Researcher: The target is major allergen Pru av 1-like, from Euphorbia lathyris.

Target sequence: MAGVLKIHRDIITSVPVATMFKIFVLESDNFIPKIIRQITIEVLEGNGGPGTIKKTSFAAEGAEFKYIKKKIESTDIENLKHSYSVIGGEPWMETLDKVTHEFEMVSLDGETSVKCKSLYFVKENSEVDEDIIMAAADKAMEVFKAIEAYIISWLIPDVRI

Starting binder: MERRERRERRRRRRRAALRLFEAMAERALEEARQDPDPETAYRIAAAAIRLAPEYVDMAILSS

This is the structural model for those sequences.
């Protein structure tokens, strides 16, 4: 039986919410490849709105990953919401039809909450290991927190953590 | 045969996904070090958060 695995995560950051949404959603295609030269982003169809298809390619010699293909589902600038689906790639997982990520950004008490809801659409008679997803998400958070902590110590050198 | 090869391929892919994400993170940190502007630092931190779902997706594709 086909099913949907739902994963919720909340990322708390000191990055201002306007900057977060601008870089995360509005300017990511231009900004990300400039700072991370292993990535290229190509618009295959559309103008950036719903239905736009994007291809993110990874430029590394002998890389196991070639690209991920995404479809923009929605962008709500007024409410700081954004959603896209991963609809293809090389390699591609045989157990999933697609993955949809939904984001909402909220300013809370001088911080920003990036609320993420991920929907894993599992093929009939297939399953996906939620523990693998959670371990990957925890590792990603660990790396991000290290980056943020370094940057914050550089911006506010007198703060003791 | 194929079960063993698939398991080994999945492990290799997960290690590759982790190395790629770590390389992207290190590149972001190097950019922050070279341009000590607070606005640039916030933009780089936002980019790192943007890449987190990319890494999770790559890890899932490797399963």
């Amino acid at each position: 039986m086909a099913g949907v695995l739902k994963i919720h995560r909340d990322i708390i950051t000191s990055v201002p919410v306007a900057t977060m949404f601008k870089i995360f959603v509005l300017e990511s295609d231009n900004f990300i490849p400039k700072i991370i030269r292993q990535i290229t982003i190509e618009v295959l169809e559309g103008n950036g709105g719903p239905g736009t298809i994007k291809k993110t390619s990874f430029a590394a010699e002998g890389a196991e990953f070639k690209y991920i293909k995404k479809k923009i589902e929605s962008t709500d600038i007024e409410n700081l919401k954004h959603s896209y689906s991963v609809i293809g790639g090389e390699p591609w997982m045989e157990t999933l039809d697609k993955v949809t990520h939904e984001f909402e950004m909220v300013s809370l008490d001088g911080e920003t909450s990036v609320k993420c809801k991920s929907l894993y659409f599992v093929k009939e008679n297939s399953e996906v290991d939620e523990d693998i997803i959670m371990a990957a998400a925890d590792k990603a958070m660990e790396v991000f927190k290290a980056i943020e902590a370094y940057i914050i110590s550089w911006l506010i050198p007198d703060v003791r953590i | 045969m194929e079960r063993r090869e698939r398991r080994e391929r999945r492990r290799r892919r997960r290690r590759a996904a982790l190395r790629l994400f770590e390389a992207m993170a290190e590149r972001a940190l190097e950019e922050a070090r070279q341009d000590p502007d607070p606005e640039t630092a916030y933009r780089i931190a936002a980019a790192a958060i943007r890449l987190a779902p990319e890494y999770v997706d790559m890890a899932i594709l490797s399963s």

All structures and binding outcomes here are computed predictions, not laboratory measurements.

How does the binder fare with p.Glu31Asp + p.Tyr42Leu + p.Ile49Leu?

Modeller: The combination is predicted to be harmful, so the starting design remains the baseline. Binder Asp31 keeps the salt bridge to target Arg37 but loses Ile35, and binder Leu42 loses target Leu155. Binder Leu49 trades target Thr13 and Phe24 for Val114 and Met141. Poorer hydrophobic packing may be the cause.

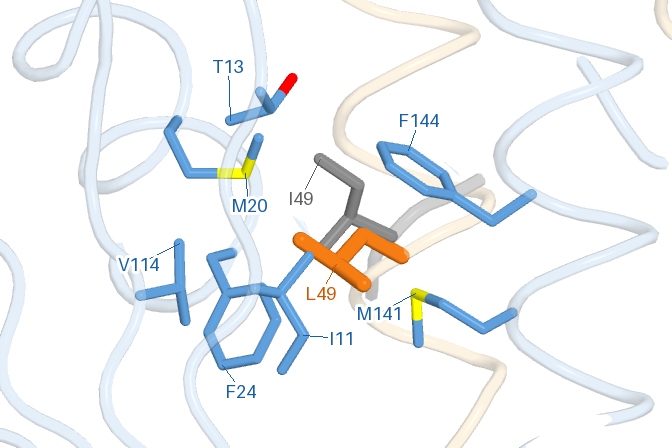
Binder p.Ile49Leu, old side chain gray and new orange, with target Thr13, Phe24, Val114 and Met141 in blue. Throughout, dashed lines are the polar contacts of just the one model drawn; the text follows the consensus of the predictions, so the two can differ.

Researcher: What about p.Arg33Ser + p.Glu39His + p.Tyr55Gln?

Modeller: That is predicted to be very harmful and is dropped. The binder can no longer be placed reliably. In the baseline, its Arg33 hydrogen-bonds to target Tyr150 and its Tyr55 lies against target Ala136, Lys139 and Ala140, so losing either could matter. Binder Glu39 only grazes the target.

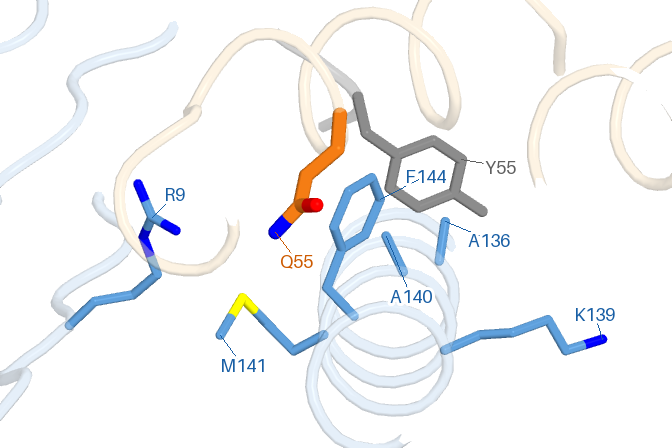
Binder p.Tyr55Gln with target Ala136, Lys139 and Ala140.

Researcher: And p.Ala41Met + p.Arg43Ser + p.Ile60Met?

Modeller: This round is predicted to be harmless, without improving on the baseline, which stays. All three positions keep their partners, and binder Met60 reaches target Val128 as well as Ile133.

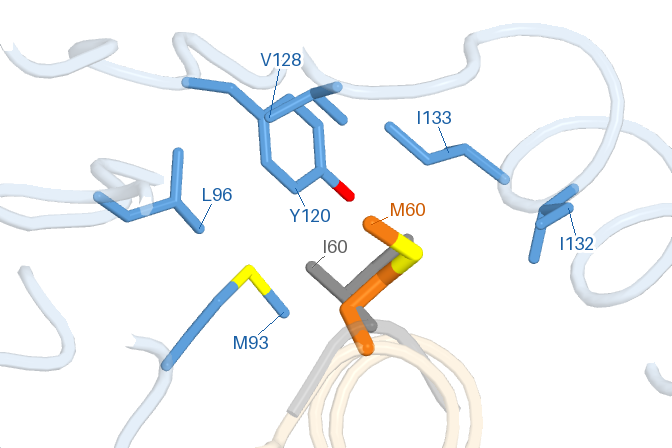
Binder p.Ile60Met with target Val128 and Ile133.

Researcher: What does p.Arg27Ser + p.Arg50Glu do?

Modeller: The pair is predicted to be very helpful and becomes the baseline. Both binder arginines sit near positive charges, Arg27 by target Arg37 and Arg50 by target Lys70. Now Ser27 hydrogen-bonds to target Gln38, while Glu50 forms a salt bridge with Lys70, giving up a hydrogen bond to the target's Phe24 backbone. Relieving repulsion probably explains the gain, though the two contributions cannot be separated.

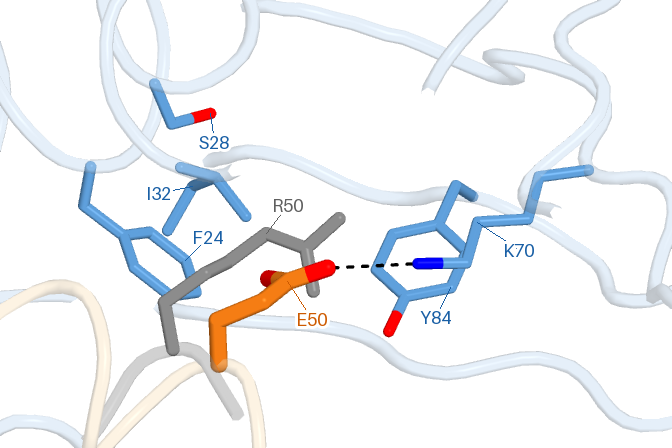
Binder p.Arg50Glu with target Phe24 and Lys70.

Researcher: How about p.Arg43Ile + p.Ala45Trp + p.Ala46Met?

Modeller: It is predicted to be very harmful, and the baseline stands. No dependable complex emerges. Binder Ala46 normally nestles against target Met20, Ile23 and Phe24, with its neighbour Ala45 near target Phe144. Two bulky replacements may overfill this space. Binder Arg43's contact with target Phe31 is also at stake.

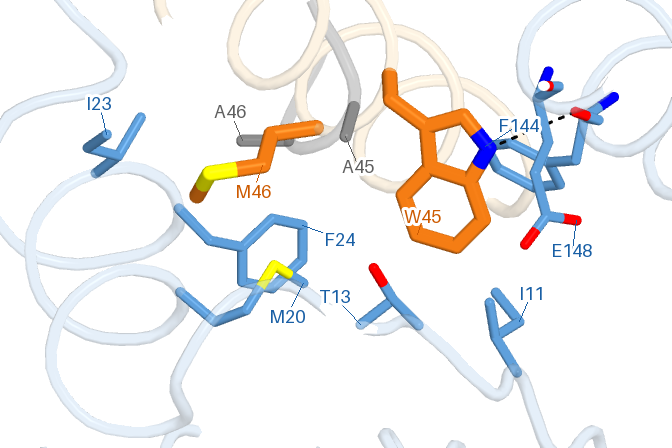
Binder p.Ala45Trp + p.Ala46Met with target Met20, Ile23, Phe24 and Phe144.

Researcher: And p.Arg12Asn + p.Met24Tyr + p.Ala46Tyr?

Modeller: This set is also predicted to be very harmful and is discarded. The binding geometry becomes uncertain. Asparagine cannot keep binder Arg12's salt bridge to target Glu64. Rigid tyrosines may fit neither the Ala46 site nor the space binder Met24 fills among target Ile36, Gln38, Ile39 and Phe58.

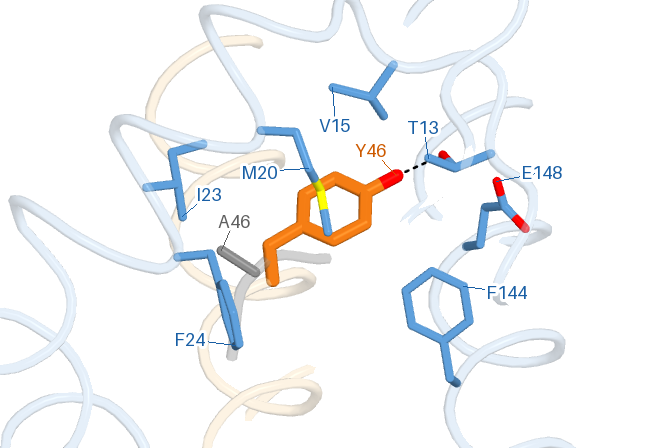
Binder p.Ala46Tyr with target Met20, Ile23 and Phe24.

Researcher: What comes of p.Leu18Glu + p.Ile60Ala + p.Leu61Met?

Modeller: Together they are predicted to be helpful, and all three join the baseline. Binder Leu18 only brushes target Lys139, whereas Glu18 forms a salt bridge with it, as binder Glu22 now does too. Binder Ala60 keeps target Tyr120 and Ile133 but loses Leu96; binder Met61 keeps only target Met93. Charge pairing is a plausible source of the gain, but it is not isolated.

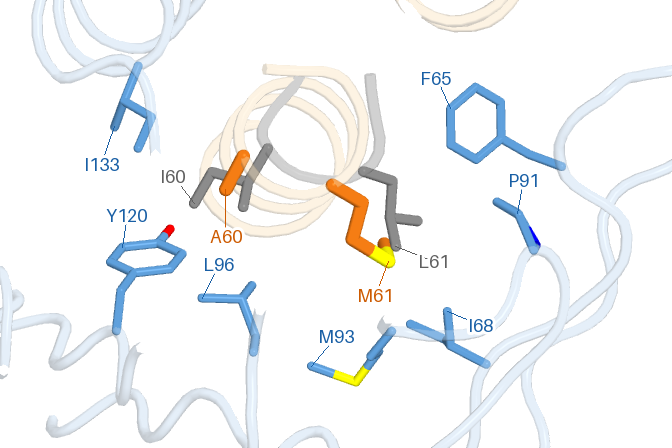
Binder p.Ile60Ala + p.Leu61Met with target Met93, Leu96, Tyr120 and Ile133.

Researcher: What about p.Arg33Val + p.Glu50Pro + p.Leu51Tyr?

Modeller: They are predicted to be very harmful, so none is kept. Binder Val33 still meets target Tyr150, but Pro50 and Tyr51 find no lasting partner, forfeiting the salt bridge to target Lys70 and contacts with Ile32 and Ile36. Proline may also distort the binder's second helix.

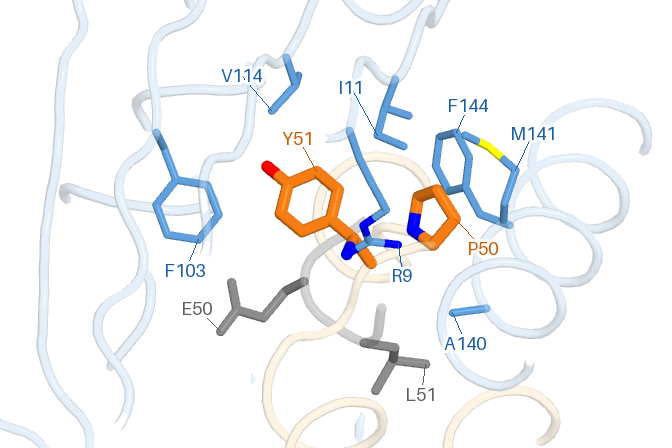
Binder p.Glu50Pro + p.Leu51Tyr, the old binder overlaid on the new pose, with target Ile11, Phe103 and Phe144.

Researcher: And p.Met24Leu + p.Ala25Trp + p.Ala46Leu?

Modeller: The baseline stays, as this round is predicted to be very harmful. Binder Trp25 gains packing against target Val143, Ala146 and Ile147. However, binder Leu24 loses target Gln38 and Phe58, and binder Leu46 loses target Phe24. Crowding at position 46 is again a suspect.

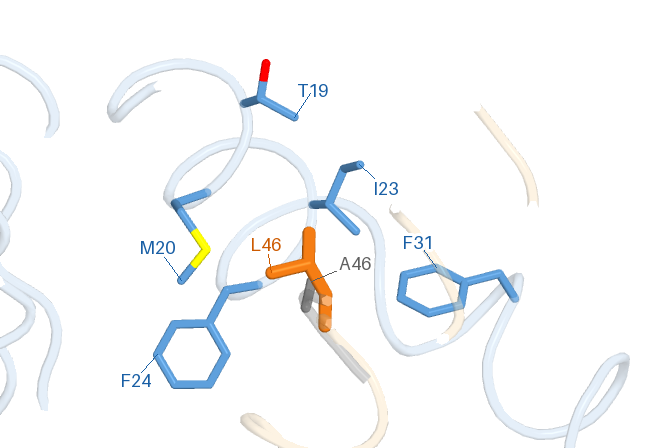
Binder p.Ala46Leu with target Met20, Ile23 and Phe24.

Researcher: How does p.Ala32Phe + p.Ser63Thr fare?

Modeller: It is predicted to be harmful and is set aside. Binder Phe32 rests on target Tyr150, Ile151 and Trp154, a patch alanine hardly reaches. The terminal Thr63 keeps a hydrogen bond to the target's Asp129 backbone and adds one at Glu127. These added contacts do not explain the decline.

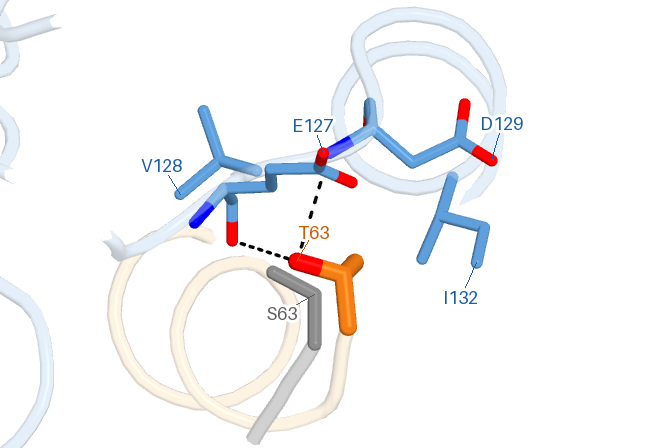
Binder p.Ser63Thr with target Glu127, Val128 and Asp129.

Researcher: What about p.Arg13Lys + p.Ala32Gly + p.Ala47Arg?

Modeller: These are predicted to be harmful, leaving the baseline unchanged. Binder Lys13 exchanges packing with target Phe65 and Pro91 for a salt bridge to Glu94. Binder Arg47 meets target Ile32 instead of Ile35 and Ile36, probably an awkwardly oily setting for a charge. Gly32 may loosen the binder's first helix.

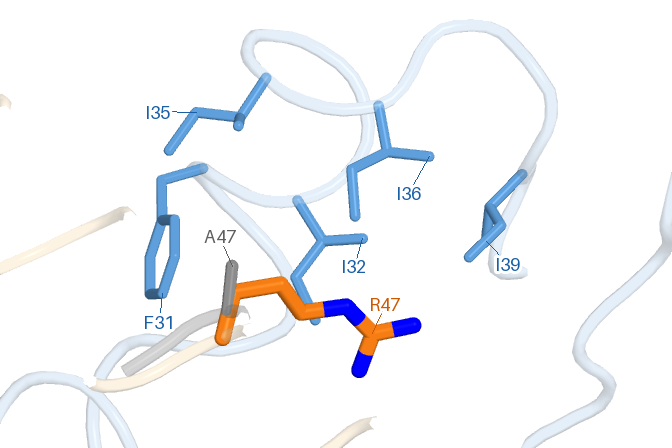
Binder p.Ala47Arg with target Ile32, Ile35 and Ile36.

Researcher: And p.Ala32Phe + p.Ile44Gly?

Modeller: The pair is predicted to be harmful and is not kept. Binder Phe32 again covers the patch around target Trp154, while Gly44 gives up most of the contact with target Ile35 and may weaken the binder's second helix. Both rounds containing Phe32 fall short, though neither tests it alone.

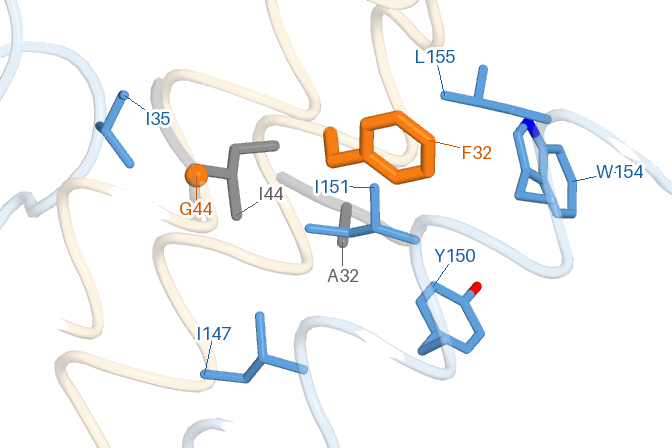
Binder p.Ala32Phe + p.Ile44Gly with target Ile35, Tyr150 and Trp154.

Researcher: What does p.Ala16Met + p.Asp35Phe + p.Arg43Glu do?

Modeller: It is predicted to be harmful, so the baseline holds. Binder Met16 stays against target Glu64, and binder Glu43 gains a salt bridge to target Lys22. In the binder's loop, though, Phe35 loses aspartate's contact with target Trp154, which may contribute.

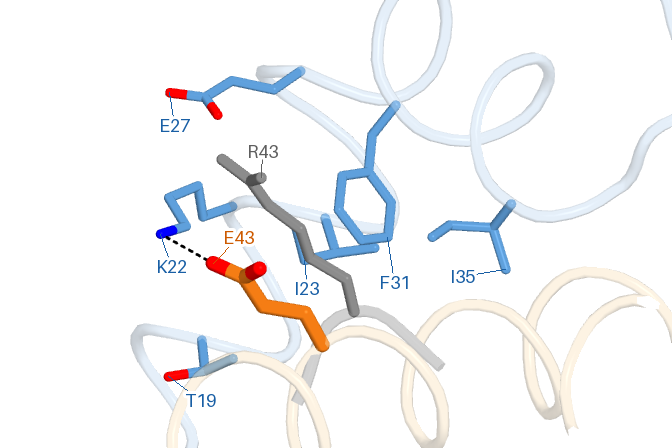
Binder p.Arg43Glu with target Lys22, Ile23 and Phe31.

Researcher: How about p.Glu22His + p.Ala45Leu?

Modeller: This is predicted to be harmless, but brings no gain to carry forward. Binder His22 touches target Lys139 without the salt bridge. Binder Leu45 reaches further than alanine, settling against target residues including Val15, Phe144 and Ile151. The loss and gain may cancel.

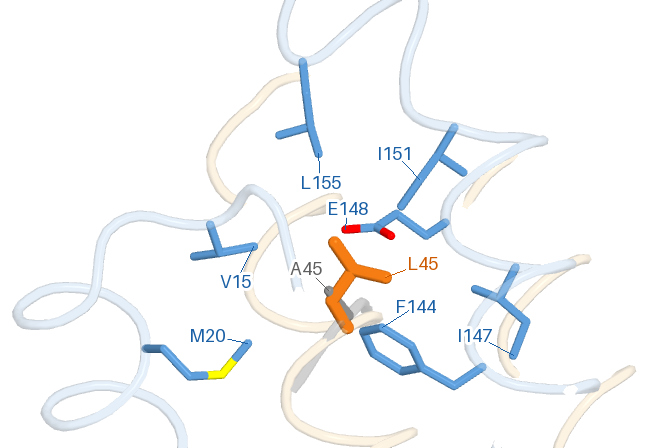
Binder p.Ala45Leu with target Val15, Phe144 and Ile151.

Researcher: And p.Ala28Ile + p.Asp37Ser?

Modeller: The effect is predicted to be neutral, and the baseline stays. Binder Ile28 firms up alanine's faint contacts with target Ile35, Ile36 and Ile147, while binder Ser37 merely skims target Trp154. Binder Met24 loses target Phe58 and binder Leu51 loses target Ile36, perhaps offsetting the new packing.

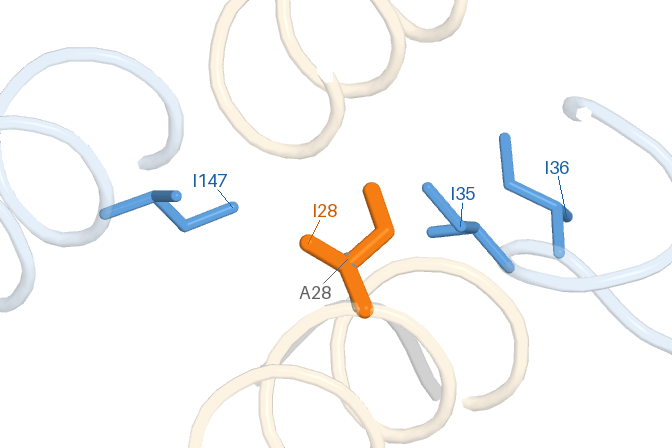
Binder p.Ala28Ile with target Ile35, Ile36 and Ile147.

Researcher: What comes of p.Arg13Glu + p.Phe21Tyr?

Modeller: These substitutions are predicted to be harmless, and are not adopted. Binder Glu13 keeps target Phe65 and swaps Pro91 for Glu64. Binder Tyr21 loses target Lys139 but retains Ala140 and Val143, suggesting that either aromatic ring fits.

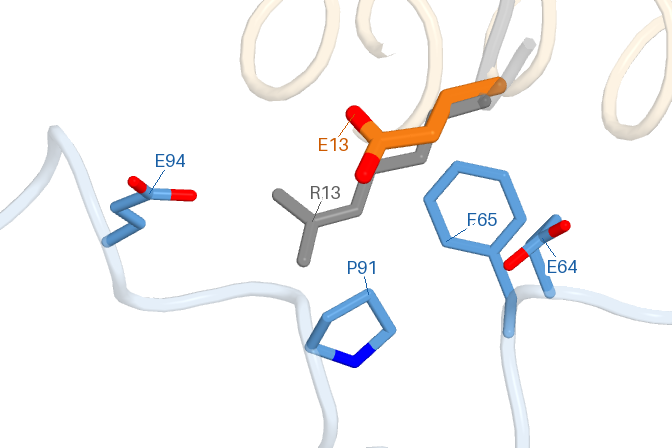
Binder p.Arg13Glu with target Glu64, Phe65 and Pro91.

Researcher: Which design is best overall?

Modeller: The one carrying p.Leu18Glu + p.Arg27Ser + p.Arg50Glu + p.Ile60Ala + p.Leu61Met. It is predicted to be far better than the start, with a confidently modelled interface.

Final binder: MERRERRERRRRRRRAAERLFEAMAESALEEARQDPDPETAYRIAAAAIELAPEYVDMAAMSS

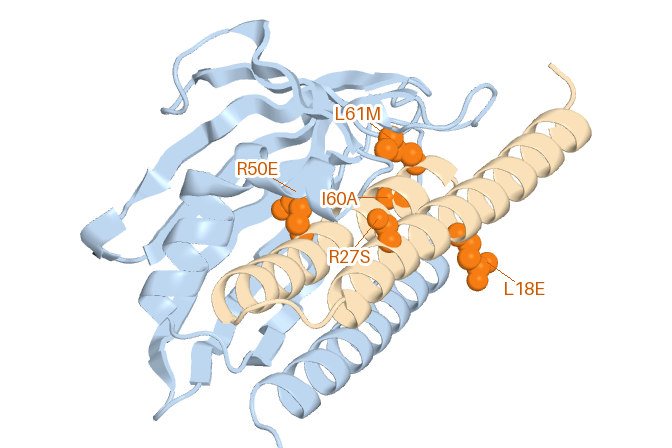
The final complex, target pale blue and binder pale orange, with side chains that differ from the start as orange spheres.

Researcher: What does this target want from a binder?

Modeller: The predictions favor complementing its positive charges: binder glutamates at 50 and 54 for target Lys70, at 18 and 22 for Lys139, and at 30 and 31 for Arg37, with a small polar residue at binder position 27.

They also favor preserving the hydrophobic fit. In the binder, that means an aromatic ring at 21 against target Val143, methionine at 24 against Ile36 and Phe58, isoleucine at 49 against Phe24 and Phe144, and tyrosine at 55 against Ala136. Alanine appears to suit binder positions 32, 46 and 47, while 28, 41 and 45 tolerate somewhat larger nonpolar side chains.

Because the substitutions come in groups, the cautions are inferences: avoid arginine at binder positions 27, 47 and 50, bulk at 46, and glycine or proline within the helices. Extra contacts alone do not reliably improve predicted binding.